# Reviewing a minibinder against UPF0301 protein Hneap_1356

The binder covers a surface of UPF0301 protein Hneap_1356, from Pseudomonadota, where loops and strands meet a helix. Much of this surface is hydrophobic, with polar and charged side chains among the nonpolar ones.

The target sequence: MIKFPPEDHSQTPTIEAQDKRPARTSTISFTDPIQLKNQILIAMPSLDDPNFNHTVTYVCEHNEDGAMGITINRPLDVTLGDIFDHMKISCSNPSIRGRPVFMGGPVALERGFVLHTPHGGWESTLEITDEIGLTTSKDILQALAEGAGPARAVIALGYSGWSEGQLEQELADNTWLTVAATTELIFDYPVEERWAAAARSLGVDMNLLSGEAGHA

The starting minibinder, 93 residues long: MDLNEYLARKGPSDLFDRMQVVAEYVEEFPEALDDPRQARDVALQGVFFFEVFLEYGDPEERAYLRRFFQIPAARRVVLRYSRNPELLAYVRQ

Here is the predicted structure of the unmutated complex.
């Protein structure tokens, strides 16, 4: 059920399965970049559904072909230990086994993703920033099981995908607001506080977000 | 004038500033809210401000939240378009 891609095959998660058309010119002619990579999408509330979930989604990839993101505040009932058992990875450490797994988005819920800092040389890693990577290869799970994994990680099943122009249209429609991501927001804030923390940082300097600890 | 265009031109520096800019918009352009799309956009902003500032706001932010919903145009569109019962009770008190 739960899958991490074979180590030799996957390099980088893409927004959709490979675009079948030859799109070389769009990549080469990229002159007006809309740079939402490494941004946090703050779900706007619903006028029609008062029980709407307040999701916070980290944008891992954004280009002319679309976008890919991982929701970071929706834990599943599955633990990292359950993933280890499914993948036949030995781990007896209860604190490692008890780590939460998140619902990263509705697409491909059987696919595993590890959002992490720092980088660590795992095989199928998308280097999102100098500090933040997204790894889909089994070697990072083995490293986590052995206590040799990245210092901070969000382990997720599934992802959110946007086709060409879709995320931009949703922003124009006020479906989302955006802030620049920080490692504190992604990895350190309590899960239930992430939406409000992101919302309060809207239009704010990154240093102000990281300095909020002294706030009353 | 369009709310999103107004926000882009004003460039609010944080969420509290954004609430003040939206308040200015609804006071300066109340007739723009005759367009249901703009009215729903303003109502959505109001729900967002309520959900953040009621629980997580400092006293100044909470006081402004109250004043925001005293603006006739803001009050009207929130009461018309929001189904959030806590917000509706808040606005009516």

Binder helix 4 supplies most of the starting interface. Its R40, L44 and V47 lie along the target loop carrying M44, P45 and L47, while its F48 sits among target I42, M44, P45, L177, W195, A199 and L202. Further along, binder E51, V52 and Y56 meet target H54, W195 and A196, respectively. Binder helices 2, 5 and 7 and the loop residue R83 add contacts around it.

All structures and outcomes here are computed, so statements about binding reflect the predicted quality of the interface and rest on no experiment. Each design makes one swap in the running best, which is initially the starting sequence.

## E61Y

Tyrosine replaces glutamate in binder helix 5, and the modelled interface deteriorates sharply. Binder E61 forms a salt bridge with target R200, whereas the variant cannot be placed reliably on the target. Tyrosine has no negative charge to offer the arginine, so loss of that pairing is the likely cause. E61 stays.

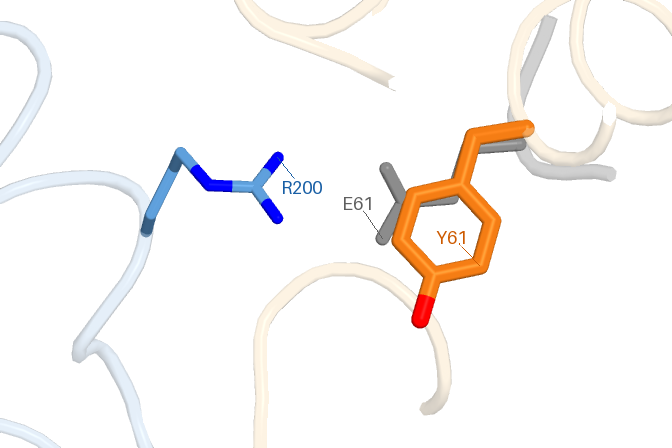
E61Y beside target R200, with the old side chain gray, the new one orange and target residues blue. The close-ups each come from a single predicted structure, whose polar contacts are dashed; the text counts only contacts that most of the models share.

## Y81V

Swapping tyrosine for valine in binder helix 6 gives a design that ranks far worse. Binder Y81 only grazes target L47, yet with valine the binder has no dependable placement. That slight contact does not explain the result, though the ring may help support the binder's own fold. The swap is dropped.

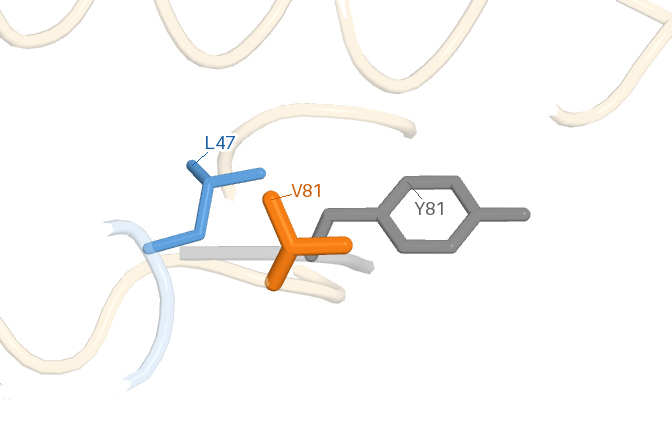
Y81V overlaid on the earlier design's pose, near target L47.

## Q45R

Arginine in place of glutamine in binder helix 4 is predicted to weaken binding greatly. Binder Q45 makes marginal contact with target M44, and the variant's docking is uncertain. A charged group may be poorly tolerated beside the nonpolar methionine, where it would have to shed water. The running best is unchanged.

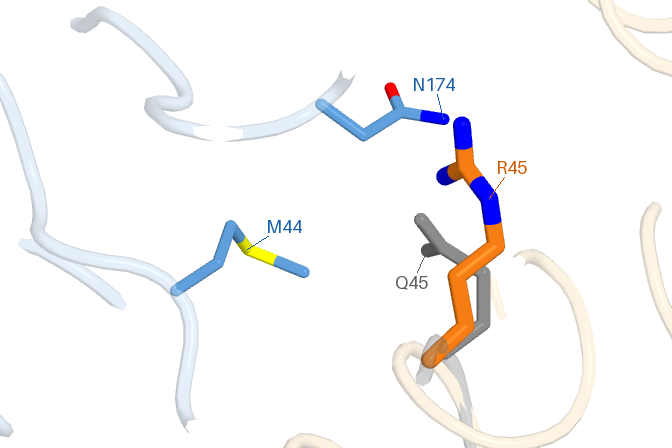
Q45R overlaid on the earlier pose, with target M44 and N174.

## G57K

A binder loop glycine becomes lysine, and the design ranks much worse. Binder G57 lies just within reach of target R200, and no trustworthy complex emerges with lysine. The new positive charge could repel the arginine, or the loop could need backbone angles that glycine adopts most easily. Glycine is retained.

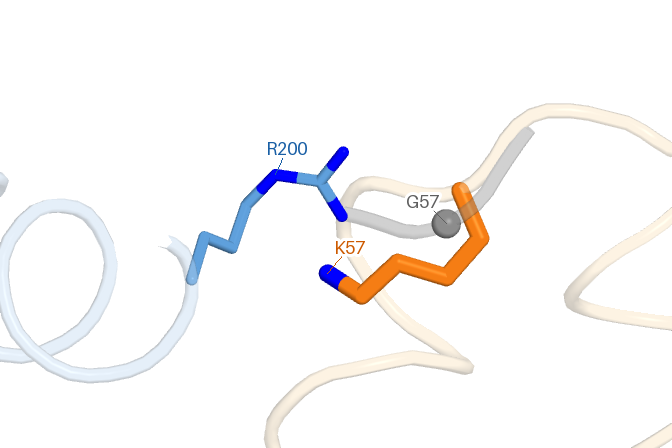
G57K and target R200, shown in the earlier pose.

## A43T

With threonine replacing alanine in binder helix 4, the modelled interface deteriorates. Binder A43 only brushes target L47, and T43 rests more fully against it. However, binder R83 loses both its backbone hydrogen bond with target L47 and its packing against target D48. The branched side chain may nudge this target loop away from R83, gaining a local contact at a greater cost nearby. Alanine stays.

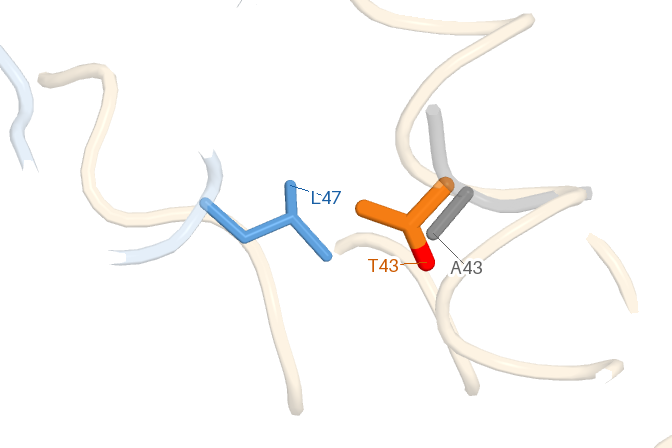
A43T next to target L47.

## E51G

Changing glutamate to glycine in binder helix 4 is predicted to weaken binding severely. Binder E51 hydrogen-bonds to target H54, while the glycine variant has no well-defined position on the target. Glycine removes the bonding group and also tends to destabilize helices, and either effect could contribute. The swap is not kept.

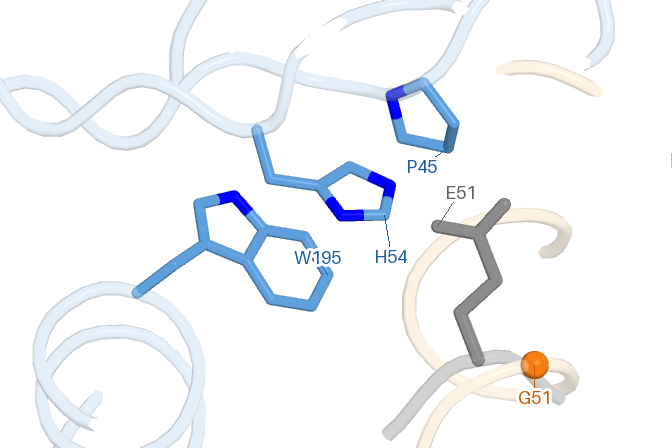
E51G overlaid on the earlier pose, with target P45, H54 and W195.

## D14N

This design exchanges aspartate for asparagine in a binder loop and ranks far worse. Binder D14 has only glancing contact with target L202 and G203, and the variant cannot be docked with confidence. The contacts offer no clear explanation. Since the two side chains are similar in size, the negative charge may matter, perhaps to the shape of the loop. D14 remains.

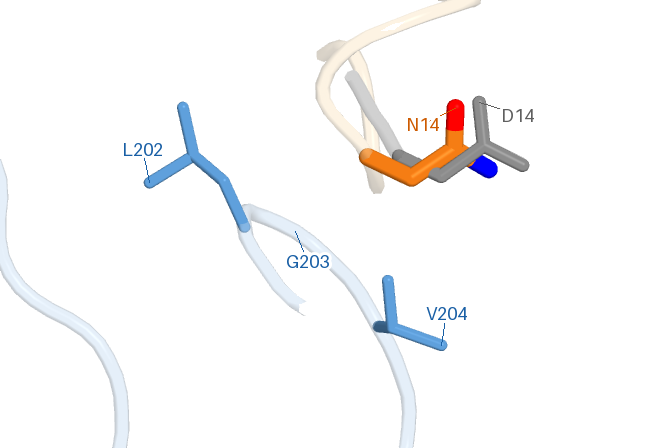
D14N in the earlier pose, beside target L202, G203 and V204.

## E51V

Valine takes the place of glutamate in binder helix 4, and the design ranks worse. The hydrogen bond to target H54 gives way to nonpolar contact with target F52 and W195. Elsewhere, binder R18 moves from target L202 to M206, binder D41 meets target L209, and binder Y56 hydrogen-bonds to the backbone of target E192. Binder F48 loses target I42. The new contacts apparently do not make up for those lost, and glutamate is kept.

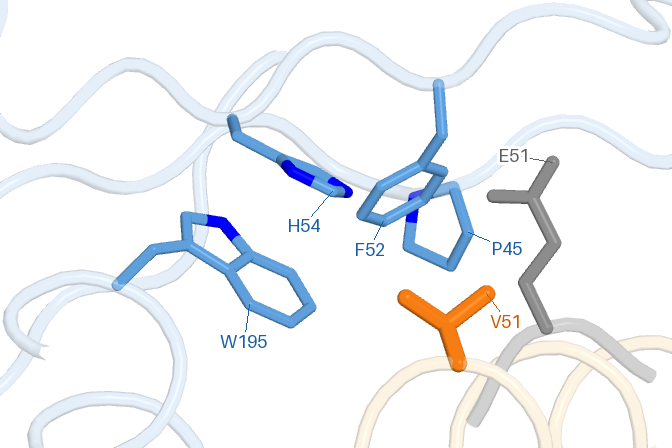
E51V among target P45, F52, H54 and W195.

## L15E

When leucine in binder helix 2 becomes glutamate, the modelled interface deteriorates badly. Binder L15 nestles against target A199 and L202 and shares a backbone hydrogen bond with L202. The variant yields no reliable bound arrangement. Glutamate could make the same backbone bond, so the likelier problem is a carboxylate in a hydrophobic spot. Leucine stays.

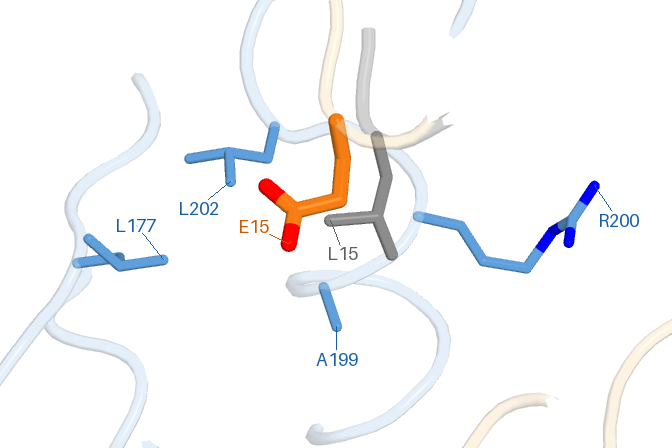
L15E overlaid on the earlier pose, with target L177, A199, R200 and L202.

## E51R

A swap from glutamate to arginine in binder helix 4 ranks far worse than the running best. The original hydrogen-bonds to target H54, but the variant's placement is unresolved. Arginine is longer, oppositely charged and a hydrogen-bond donor, so it probably cannot reproduce what the carboxylate offers the histidine. It is discarded.

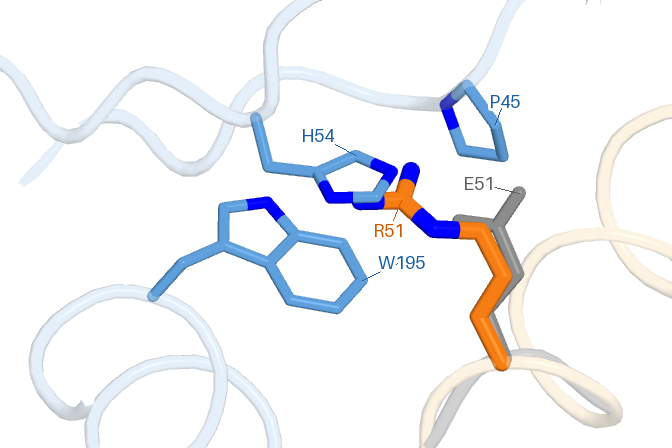
E51R in the earlier pose, near target P45, H54 and W195.

## E51N

Asparagine at the same helix 4 position is predicted to weaken binding greatly. With it, no credible complex is found in which to look for the bond to target H54. Asparagine can form hydrogen bonds, but it is shorter than glutamate and neutral. Together with glycine, valine and arginine, this suggests that the position needs glutamate's reach, its charge or both. E51 is retained.

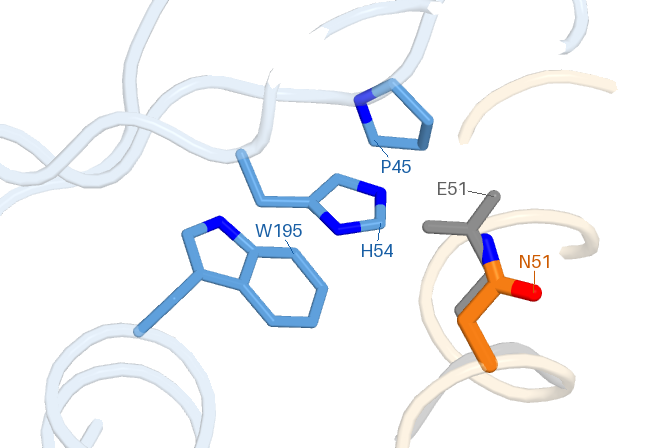
E51N overlaid on the earlier pose, alongside target P45, H54 and W195.

## D14R

Arginine replaces the binder's loop aspartate, and the modelled interface deteriorates steeply. Where D14 skims target L202 and G203, R14 skims target L202, A213, G214 and H215. The binder shifts, losing the backbone hydrogen bond from its L15 to target L202 and the contact of its R18 with that leucine. As with asparagine, removing the negative charge may unsettle the loop leading into helix 2. The starting design remains the running best.

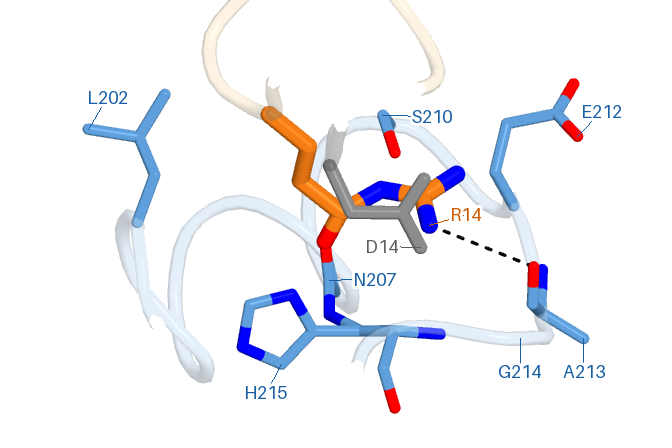
D14R with target L202, A213, G214, H215 and nearby residues.

## Q45Y

Tyrosine replaces glutamine in binder helix 4, and the modelled interface improves. Binder Q45 hardly reaches target M44, whereas Y45 lies against both M44 and L177. Binder D14 gains a backbone hydrogen bond with target L202, although binder R18 loses contact with that residue. An uncharged aromatic ring plausibly suits this nonpolar patch better than either glutamine's amide or arginine's charge. Q45Y is carried forward in the new running best.

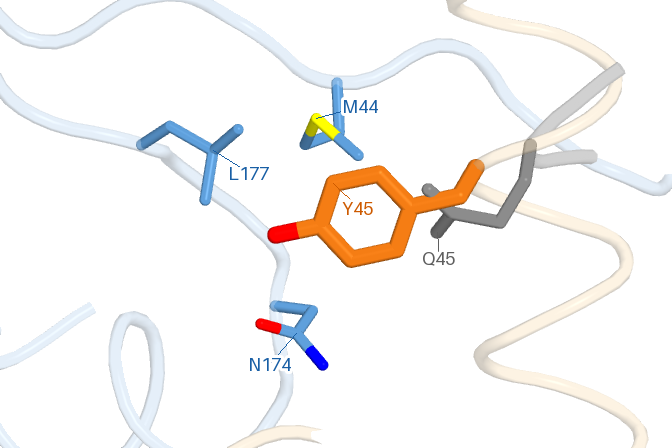
Q45Y beside target M44, N174 and L177.

## V52F

Swapping valine for phenylalanine in binder helix 4 gives a design that ranks far better than Q45Y alone. Binder V52 contacts target W195, while the larger ring extends across target W195, A196, A199 and R200. Broader coverage of this helix face probably drives the gain, as the small alanines leave room for a ring.

Other contacts adjust too. Binder D41, A43 and F48 gain packing against target N174, L47 and F52, respectively. Binder L44 loses target M44, binder F48 loses target L177, and binder R83 loses its backbone bond to target L47, so that bond appears dispensable here. The running best now carries Q45Y and V52F.

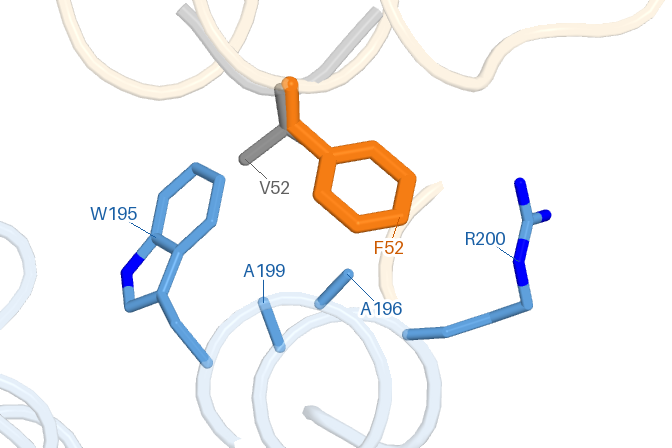
V52F with target W195, A196, A199 and R200.

## S13E

A binder loop serine becomes glutamate, and the design ranks about the same. In the running best, S13 shares a backbone hydrogen bond with target V204, whereas E13 only brushes target S201, L202 and G203. Binder R18 gains a hydrogen bond to the backbone of target G203, which may offset the loss. Serine stays.

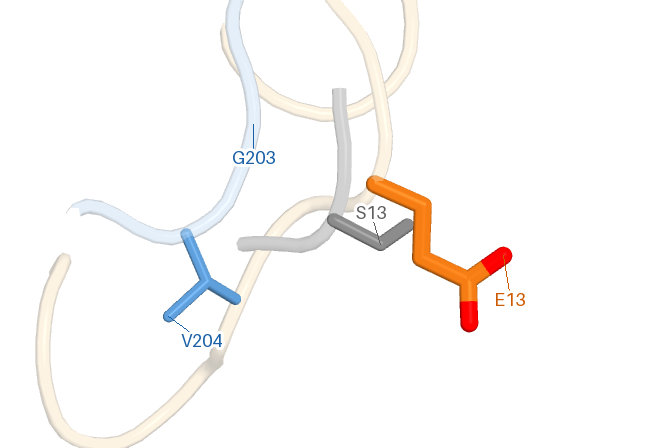
S13E near target G203 and V204.

## R37K

With lysine in place of arginine in binder helix 4, predicted binding is essentially unchanged. Both side chains hydrogen-bond to the backbone of target A172, but only arginine forms a salt bridge with target D173. Binder R18 again gains a bond to the backbone of target G203. Either the salt bridge contributes little or the new bond compensates. The swap is not carried forward.

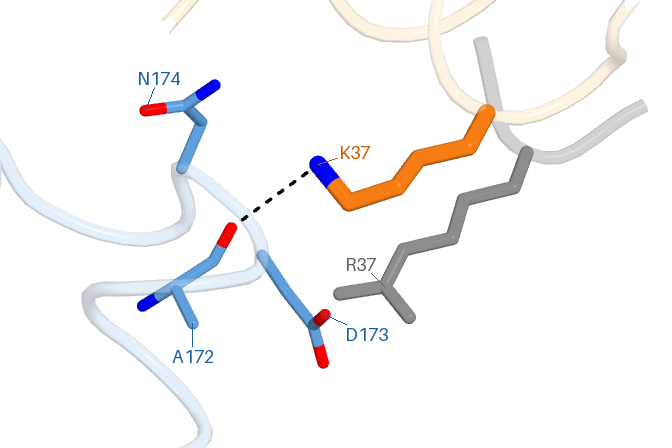
R37K beside target A172, D173 and N174.

## D58E

Exchanging aspartate for glutamate in a binder loop leaves the modelled interface about level with the running best. Neither residue makes a persistent contact with the target. The swap preserves the charge and adds only a methylene group, which is consistent with the neutral result. D58 is kept.

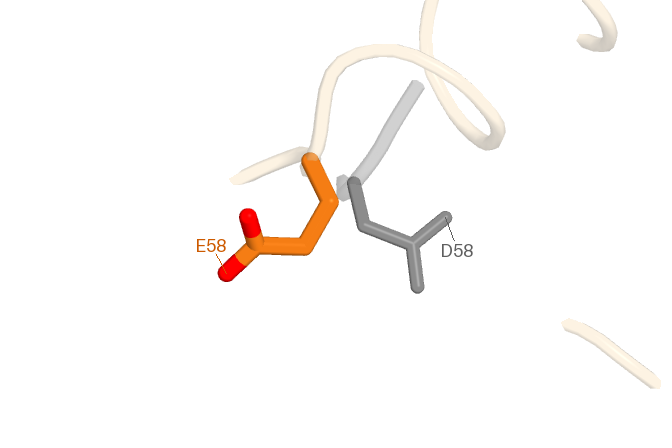
D58E, with no target residue close enough to be drawn.

## P12M

Methionine replaces proline in a binder loop, and the design ranks far worse. Binder P12 rests against target M206, while the variant has no dependable position on the target. Methionine is also nonpolar, so hydrophobicity alone seems insufficient. Proline's rigid ring may shape the stretch where binder S13 and L15 bond to the target backbone. Proline stays.

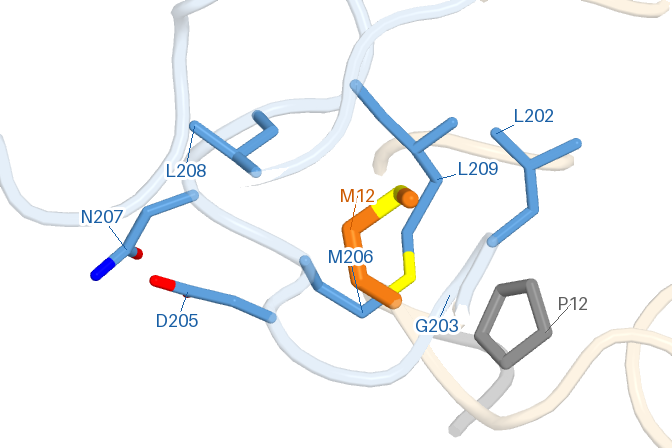
P12M overlaid on the earlier pose, with target M206 and neighbours including L202 and L209.

## The design with Q45Y and V52F

The best design overall carries Q45Y and V52F. It ranks far better than the start, and its interface is predicted with confidence.

Its sequence: MDLNEYLARKGPSDLFDRMQVVAEYVEEFPEALDDPRQARDVALYGVFFFEFFLEYGDPEERAYLRRFFQIPAARRVVLRYSRNPELLAYVRQ

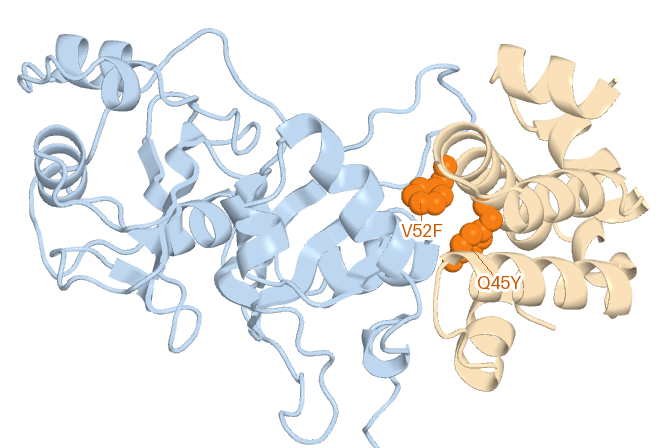
The whole final complex, with the target pale blue, the binder pale orange and the side chains changed by Q45Y and V52F as orange spheres.

## What this target wants from a binder

The predictions favor a helix that lays large nonpolar side chains across the target's hydrophobic surface. Binder F48 is central, contacting target I42, M44, F52, W195, A199 and L202, while binder L44 and V47 cover the loop around target P45 and binder Y56 meets target W195 and A196. These roles come from the modelled contacts alone, since no swap tests them. The swaps do support aromatic rings on either side of F48: tyrosine at binder position 45 for target M44 and L177, and above all phenylalanine at binder position 52 for the target helix from W195 to R200.

Around that core, the predictions favor glutamates at binder positions 51 and 61, paired with target H54 and R200. They also favor keeping binder P12, D14 and L15 along the target stretch from A199 to M206. Binder G57 and Y81, like D14, make little contact yet tolerate none of the replacements tried, so a faint contact does not mark a free position. S13E, R37K and D58E are tolerated without benefit.

The changes to avoid, by these predictions, are placing charge against nonpolar target patches at binder positions 15 and 45, replacing either paired glutamate, and putting lysine at binder position 57 near target R200. Extra packing is not enough in itself: threonine at binder position 43 and valine at 51 both add some, but both designs give up other contacts and rank worse.